Side-chain changes in an antibody Fv directed at a Chthoniobacter response regulator receiver protein

Target sequence: MHGLKIAVVDDDDLIREVICETVRQSLAGAIVADYVSARQVFHEVETGTVDLLITNCHMPDMDGPTLVRSLRKQKHALPIIMISGSDDARRLGEEAGIDRFVAKHLIHPDLEDSLHALLEKPRAVAH

Starting Fv: VH: QVQLQQPGAELVRPGASVKLSCKASGYMSAIGVNNWFKQRPDQGLEWIGRILIYFLKTHYNQKFKDKAILTVDRSSSTAYMQLSSLTSEDSAVYYCTRIVFIDGSDNYETYWGQGTSVTVSS VL: DVVMTQTPLSLPVSLGDQASISCRSSQTLSYDNGNIYFHWYLQKPGQSPKLLIYKVYTRASGVPDRFSGSGSGTDFTLKISRVEAEDLGVYFCSQSLGFVYTFGGGTKLEIK

In silico complex, binder last:
Amino acid sequence: MHGLKIAVVDDDDLIREVICETVRQSLAGAIVADYVSARQVFHEVETGTVDLLITNCHMPDMDGPTLVRSLRKQKHALPIIMISGSDDARRLGEEAGIDRFVAKHLIHPDLEDSLHALLEKPRAVAH
Amino acid sequence: QVQLQQPGAELVRPGASVKLSCKASGYMSAIGVNNWFKQRPDQGLEWIGRILIYFLKTHYNQKFKDKAILTVDRSSSTAYMQLSSLTSEDSAVYYCTRIVFIDGSDNYETYWGQGTSVTVSS
Amino acid sequence: DVVMTQTPLSLPVSLGDQASISCRSSQTLSYDNGNIYFHWYLQKPGQSPKLLIYKVYTRASGVPDRFSGSGSGTDFTLKISRVEAEDLGVYFCSQSLGFVYTFGGGTKLEIK
């Protein structure tokens, strides 16, 4: 897990800071990169440098479900966690292809648990 | 739902320090943020800094970096601000706020204390 | 630092008047994502400030619809369509870009 790159996108500066700090304290040695727009993150994932994505649902310009759908359409299989407080975000995220949903008021402990579940799974043997 | 209790007034001498308290009550999640603000009659509001309650991580306005120290006692839900080397320019009302994440929204709620009036006089 | 400049400093009104308060920021208050981190607060006499409007346009919970916000770029306006006695006090604009706050100097809304 050391050296894994975790990308965090949320247009709210406070929420993004809280998420980043949760990741840093949960995953020792991980590289956390944060972004205010989904388009910036889309570019970073296209270069193959992101091991896990954490995204908000409702964002201006490009929203989280659109970001997720676009990445899955391009065959990116990386783990994706959606964090949102909105009632419809779980459904929208799951339809778009996320792996986990976390409610914003439950970042502790649900984000921590989701990170461990997605990054500590046995991986398929590389060929 | 969340209420913040601050002492109404503190009278202090120049050169001393004071530790202001902000006790939160009501239902709230483990993760939240306390901000502190200074208000003088002639200068409106100034942001002093914040502390991320669960992580105990602080961020300060550069103007206040050497004036204020923010801490939290999580077991009592009380945030503190220590002001040092007090001068007459530190005479002001000091507000604490608490940010709490809420259900069903991408927003959060912000609660304000009633403020502590600090008077620095000899 | 982002400087917030309010005008007027004092706004005398009669009850029932329309009121308009302006605020200008020294820089844009958005990232390239389109969000605008500009807000209005009301401080009634003897009370702490309360959020009135956030992100330029959105009324906080319990705020009557006679309050409206507008603006773009660096120029922002708060309008009160019909002033009531409970609206009297000092109005502050603020910015929160990077979760760093600065405030305007305030506009006192008071009876003529």
């Amino acid at each position: 897990m050391h050296g894994l790159k975790i990308a965090v996108v949320d247009d709210d500066d406070l929420i993004r800071e809280v998420i980043c700090e949760t990741v840093r304290q949960s995953l020792a040695g991980a590289i956390v990169a944060d972004y205010v727009s989904a388009r910036q993150v889309f570019h970073e994932v296209e270069t193959g440098t992101v091991d896990l994505l954490i995204t908000n649902c409702h964002m201006p310009d490009m929203d989280g479900p659109t970001l997720v759908r676009s990445l899955r359409k391009q065959k990116h299989a990386l783990p994706i966690i959606m964090i949102s407080g909105s009632d419809d975000a779980r459904r929208l995220g799951e339809e778009a292809g996320i792996d986990r949903f976390v409610a914003k008021h439950l970042i502790h402990p649900d984000l921590e648990d989701s990170l461990h579940a997605l990054l500590e799974k046995p991986r398929a043997v590389a060929h | 739902q969340v209420q913040l209790q601050q002492p109404g007034a503190e009278l202090v001498r120049p050169g001393a320090s004071v530790k202001l308290s902000c006790k939160a009550s009501g239902y709230m999640s483990a993760i939240g943020v306390n901000n502190w603000f200074k208000q003088r009659p002639d200068q409106g509001l100034e942001w002093i800094g914040r502390i991320l309650i669960y992580f105990l991580k602080t961020h300060y306005n550069q103007k206040f970096k050497d004036k204020a120290i923010l801490t939290v006692d999580r077991s009592s839900s009380t945030a503190y601000m220590q002001l040092s080397s007090l001068t007459s320019e530190d005479s002001a009302v000091y507000y604490c706020t608490r940010i709490v994440f809420i259900d069903g929204s991408d927003n959060y709620e912000t609660y304000w204390g009633q403020g502590t009036s600090v008077t620095v006089s000899s | 630092d982002v400087v917030m400049t309010q005008t007027p400093l004092s706004l005398p009104v009669s009850l029932g008047d329309q009121a308009s308060i302006s605020c200008r920021s020294s820089q844009t208050l958005s990232y390239d994502n389109g969000n605008i981190y500009f807000h209005w607060y009301l401080q009634k006499p003897g009370q702490s400030p309360k959020l009135l409007i956030y992100k330029v346009y959105t009324r906080a919970s319990g705020v009557p619809d006679r309050f409206s916000g507008s603006g773009s770029g660096t120029d922002f306006t708060l309008k009160i369509s019909r002033v009531e006695a409970e609206d009297l006090g000092v109005y502050f604009c603020s910015q929160s870009l990077g979760f760093v706050y600065t405030f305007g100097g305030g506009t006192k809304l008071e009876i003529k």

The site centered on a target helix bearing acidic Asp13, Glu17 and Glu21 beside nonpolar Leu14, Ile15 and Val18. Around it lay loops carrying Asp11, Asp12, Val36, His58, Pro60, Gly85 and Lys104 to His108. Antibody residues are labeled heavy-chain or light-chain and numbered sequentially along each chain; all other residues are the target's. No experiment supports the structures or outcomes described here, which are all predictions. Each candidate was built from, and compared with, the parent sequence, meaning the best design up to that point.

1. Light-chain Y31F underperformed the starting sequence in silico by a wide margin and was discarded. The CDR-L1 tyrosine had hydrogen-bonded to Asp13 and lain against both Asp13 and Val36, whereas phenylalanine kept only Val36. The two side chains differ by one hydroxyl, so its bond to the carboxylate was probably an important anchor.

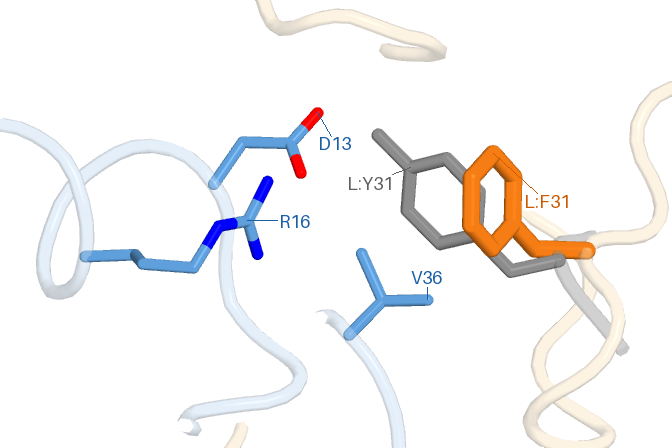
Light-chain Y31F with Asp13, Arg16 and Val36, showing the old side chain in gray, the new one in orange and target residues in blue. Dashes in these pictures mark polar contacts in a single prediction; the text counts only contacts that most of the models share.

2. Heavy-chain D103P outperformed the parent sequence in silico and replaced it. In CDR-H3, proline gave up the aspartate's hydrogen bond to His105 but still rested against that residue. Proline restricts the backbone, and a stiffer loop may have been worth more than the bond.

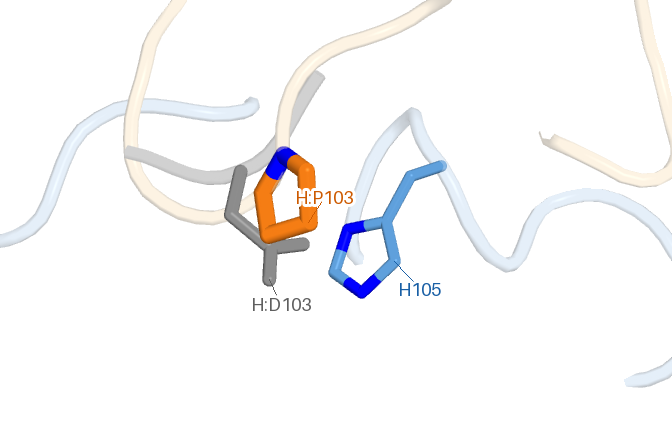
Heavy-chain D103P beside target His105.

3. Heavy-chain A30N/Y54H/D106E with light-chain D32G also outperformed in silico, and all four changes were carried forward. Heavy-chain Asn30 reached His108 and hydrogen-bonded to its backbone, where alanine had made no steady contact. Heavy-chain His54 met His108 as tyrosine had. Heavy-chain Glu106 bonded to the Ser86 backbone, giving up the aspartate's Lys104 salt bridge and bonds to Ser84 and Gly85. Light-chain Gly32 lost only a faint contact with Gln40. The added hold on His108 may have helped, but no change was tested alone.

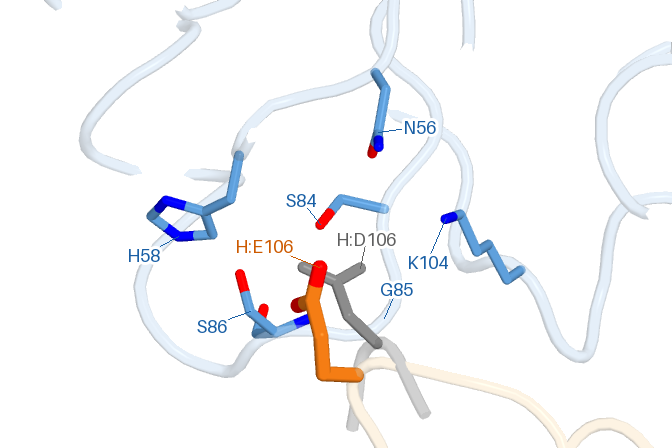
Heavy-chain D106E among target His58, Ser84, Gly85, Ser86 and Lys104.

4. Heavy-chain Y27Q/F55K/K57R/G104N fell far short in silico, underperforming the parent sequence, which was kept. In CDR-H2, heavy-chain Lys55 formed a salt bridge with Glu112 and Arg57 formed one with Glu21, although Lys55 lost the phenylalanine's packing on Glu21. Heavy-chain Gln27 lost a marginal His105 contact, and heavy-chain Asn104 settled against Asp87. Exposed salt bridges often yield little, and replacing a loop glycine can strain the backbone, but the contacts did not identify the cause.

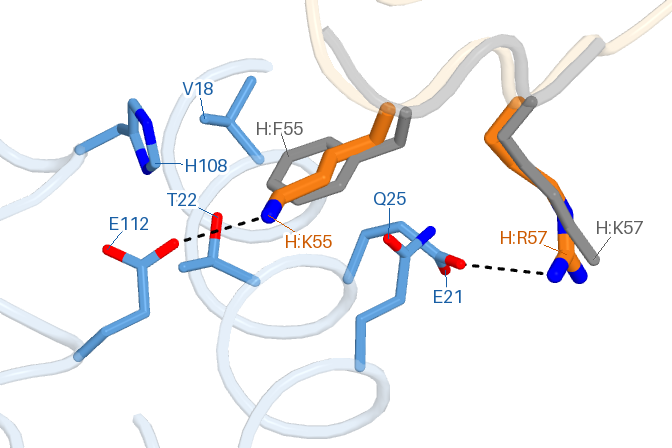
Heavy-chain F55K/K57R near target Glu21, Thr22, Gln25 and Glu112.

5. Light-chain L97M performed on a par with the parent sequence in silico and was not adopted. Both side chains only grazed Asp13 from CDR-L3, which suggested a peripheral position.

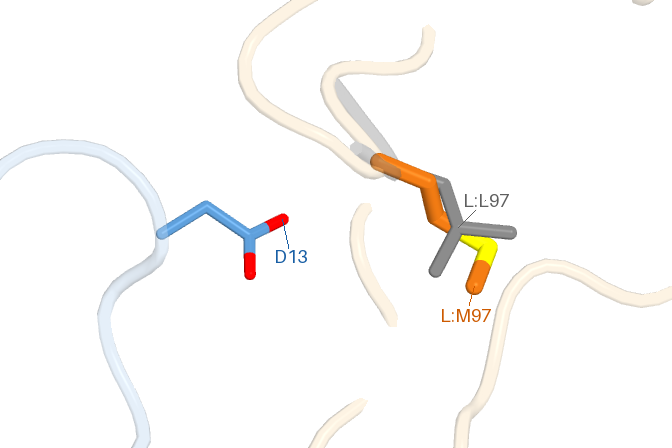
Light-chain L97M near target Asp13.

6. With heavy-chain F101K, the candidate underperformed severely in silico and was dropped. The CDR-H3 phenylalanine had packed against Ile15, Val18, Lys104 and His105. Lysine retained only the last two, and heavy-chain Ile31 lost contact with His108. A charged, flexible side chain was probably a poor cover for this nonpolar patch, especially beside the like charge of Lys104.

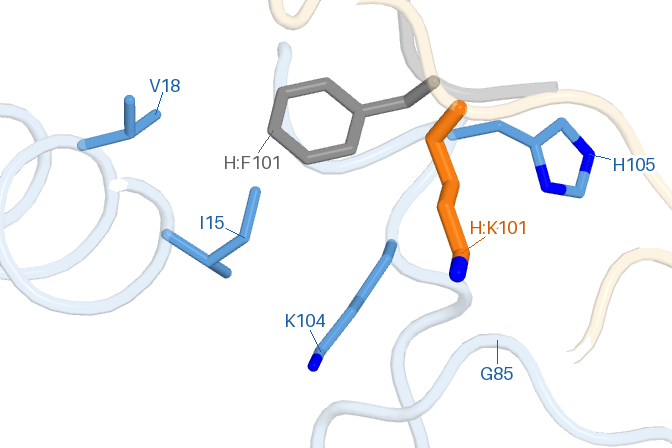
Heavy-chain F101K with target Ile15, Val18, Lys104 and His105.

7. Heavy-chain F101W with light-chain F99W underperformed in silico, leaving the parent sequence in place. Heavy-chain Trp101 kept Ile15, Lys104 and His105 but missed Val18, and heavy-chain Tyr108 lost Ile15. In CDR-L3, light-chain Trp99 kept Glu17 but lost Asp13. The larger rings thus covered less of the target, perhaps because one or both fitted poorly.

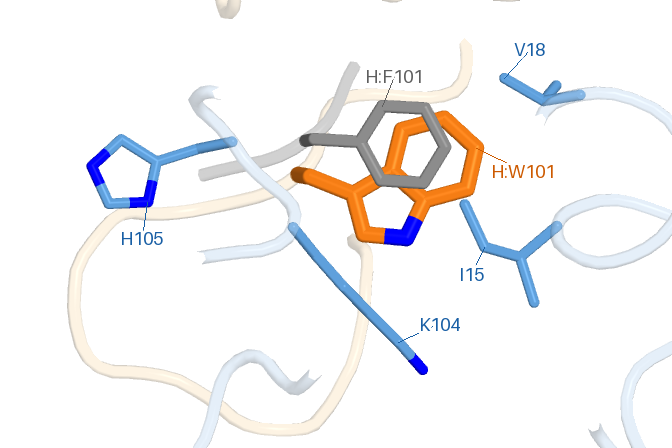
Heavy-chain F101W with target Ile15, Val18, Lys104 and His105.

8. Heavy-chain K57S with light-chain F99G outperformed in silico and became the parent sequence. Heavy-chain Ser57 lay against Glu21 as lysine had. Light-chain Gly99 exchanged the ring's packing on Asp13 and Glu17 for a backbone hydrogen bond to Asp13. Elsewhere, heavy-chain His54 gained a hydrogen bond to His108, while heavy-chain Ile31 lost touch with that residue. Removing bulk may have let CDR-L3 approach the carboxylate, in keeping with the tryptophan result, although the two changes were never separated.

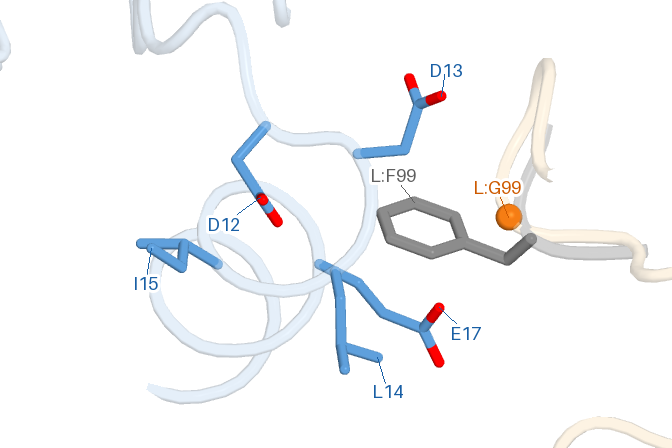
Light-chain F99G near target Asp13, Leu14 and Glu17.

9. Heavy-chain I31V with light-chain N35T roughly matched the parent sequence in silico and was set aside. In CDR-H1, heavy-chain Val31 kept Ile107 but no longer reached Val18. In CDR-L1, light-chain Thr35 preserved the hydrogen bond to Asp11 and lost Pro60. These packing contacts were apparently dispensable, or were offset by small gains elsewhere.

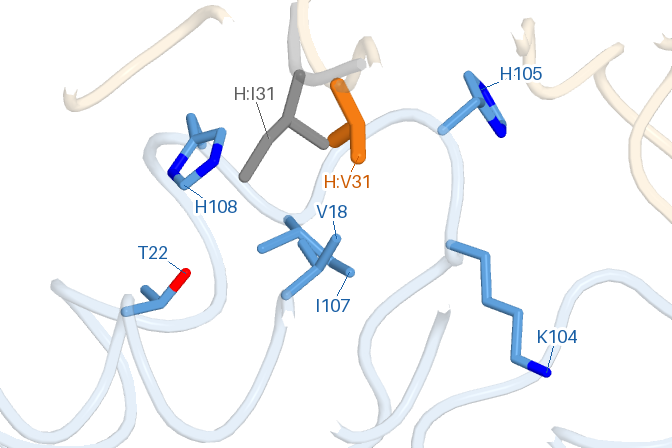
Heavy-chain I31V near target Val18, Ile107 and His108.

10. Heavy-chain L52I/I99V made no clear difference in silico and was not retained. Heavy-chain Ile52 still met Val18 and Glu21, and heavy-chain Val99 still met Leu14. Both positions seemed to accept another branched aliphatic side chain.

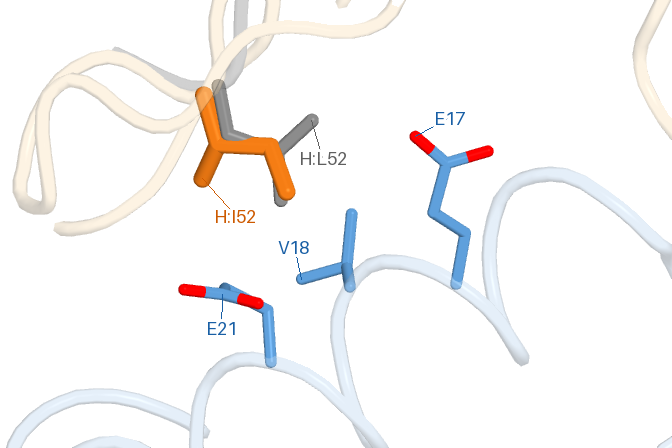
Heavy-chain L52I against target Glu17, Val18 and Glu21.

11. Heavy-chain R50L/G104N/E106S with light-chain G98K underperformed heavily in silico and was discarded. Heavy-chain Arg50 had paired with Glu17 and packed on Leu14; leucine lost the salt bridge and scarcely reached Leu14. Heavy-chain Ser106 gave up packing on His58 and Ser86. Heavy-chain Asn104 stayed marginal, and light-chain Lys98 kept the backbone bond to Asp13. The lost charge pair was a plausible cause, though G104N had also appeared in the poorly performing candidate 4.

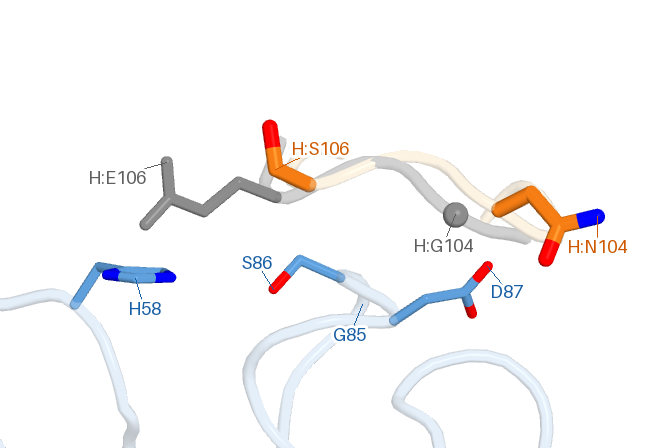
Heavy-chain G104N/E106S near target His58, Gly85, Ser86 and Asp87.

12. Heavy-chain F55I was level with the parent sequence in silico and was not taken forward. Isoleucine kept Glu21 and Gln25, lost Thr22 and added a backbone hydrogen bond to Gln25. Heavy-chain His54 shifted its hydrogen bond from His108 to Thr22. This stretch of helix evidently did not require an aromatic partner.

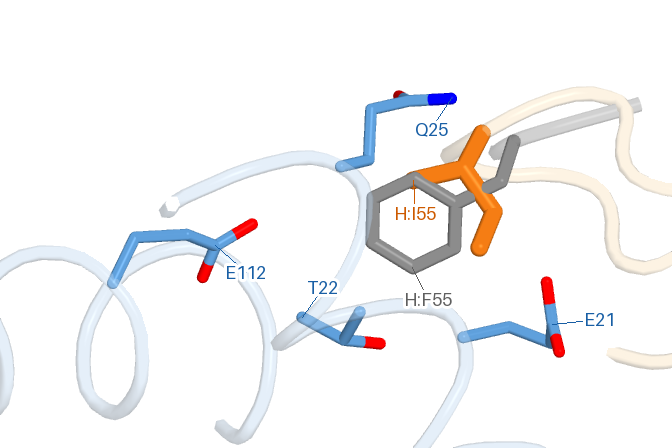
Heavy-chain F55I beside target Glu21, Thr22 and Gln25.

13. Heavy-chain I102P left performance in silico essentially unchanged, and the parent sequence stood. Isoleucine had made no steady contact, and proline only brushed His105. Any stiffening of CDR-H3 by this second proline brought no evident benefit.

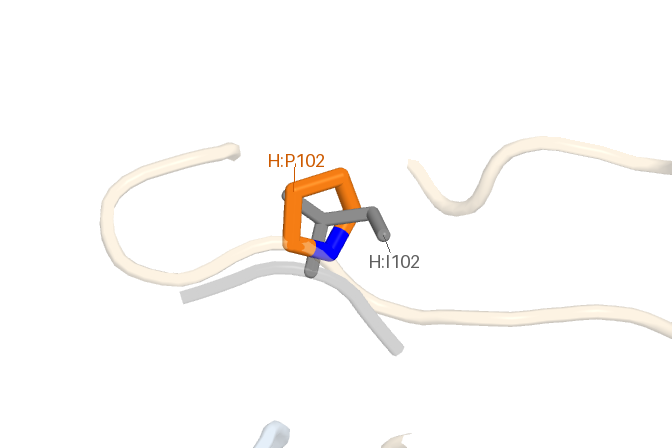
Heavy-chain I102P, with no target residue close enough to be drawn.

14. Heavy-chain R50N/F101H/Y108A with light-chain L97Y greatly underperformed in silico and was dropped. Heavy-chain Asn50 lost both Glu17 and Leu14, and heavy-chain His101 lost Ile15 and His105, keeping Lys104. Heavy-chain Ala108 retained Ile15 and bonded to Asp12 through its backbone, but lacked the tyrosine's packing on Asp12 and Leu14. Light-chain Tyr97 made no lasting contact. The combination probably stripped too much from the center of the interface, though blame could not be apportioned.

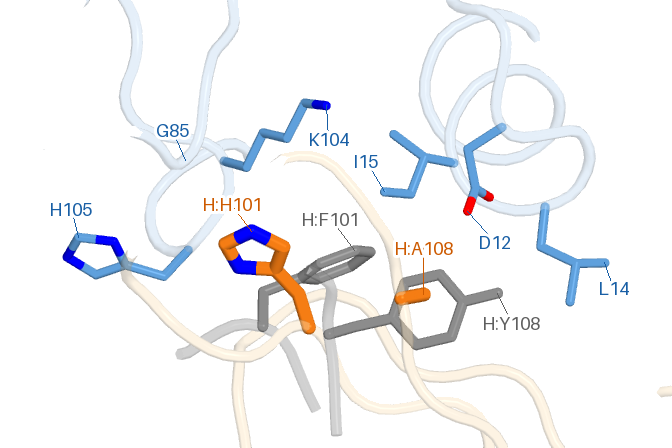
Heavy-chain F101H/Y108A near target Asp12, Leu14, Ile15, Lys104 and His105.

15. Heavy-chain I99V with light-chain N35T neither outperformed nor underperformed in silico, and was not kept. As before, valine maintained the Leu14 contact, and threonine bonded to Asp11 while losing Pro60. This agreed with candidates 9 and 10 that both shorter or differently branched side chains were tolerated.

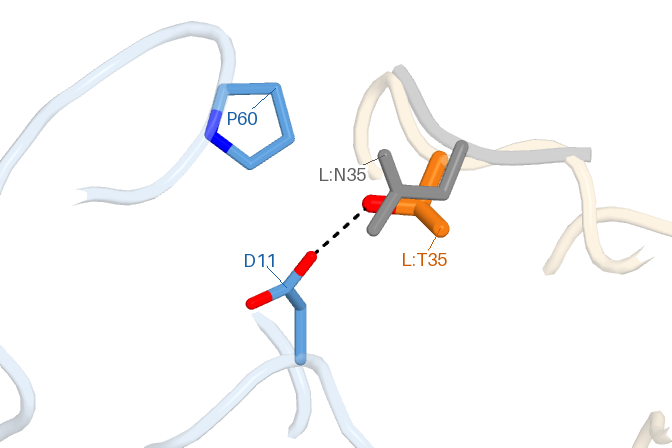
Light-chain N35T beside target Asp11 and Pro60.

The best design overall was candidate 8, which carried heavy-chain A30N/Y54H/K57S/D103P/D106E and light-chain D32G/F99G. It far outperformed the starting sequence in silico, and its interface was predicted with confidence.

Final Fv: VH: QVQLQQPGAELVRPGASVKLSCKASGYMSNIGVNNWFKQRPDQGLEWIGRILIHFLSTHYNQKFKDKAILTVDRSSSTAYMQLSSLTSEDSAVYYCTRIVFIPGSENYETYWGQGTSVTVSS VL: DVVMTQTPLSLPVSLGDQASISCRSSQTLSYGNGNIYFHWYLQKPGQSPKLLIYKVYTRASGVPDRFSGSGSGTDFTLKISRVEAEDLGVYFCSQSLGGVYTFGGGTKLEIK

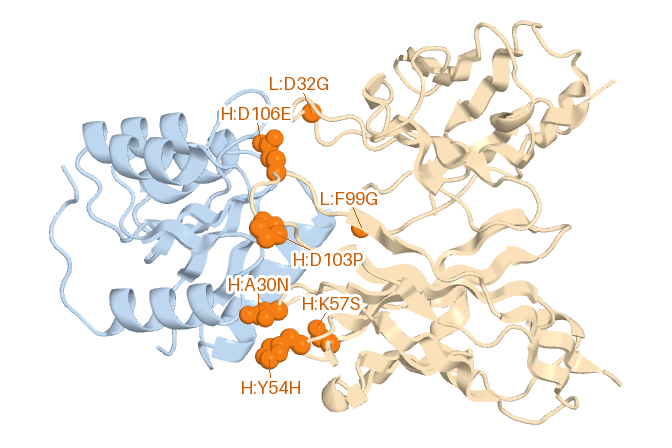
The final complex, with the target in pale blue, the Fv in pale orange and side chains that differ from the start as orange spheres.

The predictions favored a nonpolar center bordered by well-placed hydrogen bonds. Leu14, Ile15 and Val18 were covered by heavy-chain Phe101 and Tyr108 and by aliphatic side chains at heavy-chain positions 31, 33, 52 and 99. Among the acidic residues, Asp13 took the hydroxyl of light-chain Tyr31 and backbone bonds from light-chain Gly98 and Gly99, Asp11 took light-chain Asn35 or threonine, and Glu17 paired with heavy-chain Arg50. Heavy-chain Pro103 was favored beside His105, and heavy-chain Asn30 and His54 bonded to His108 as part of a favorable group of changes.

The clearest changes to avoid were removing the hydroxyl of light-chain Tyr31 and putting lysine in place of heavy-chain Phe101. On the weaker evidence of combined changes, the predictions also disfavored other replacements of heavy-chain Phe101, loss of heavy-chain Arg50 or Tyr108, asparagine in place of heavy-chain Gly104, and more bulk at light-chain position 99.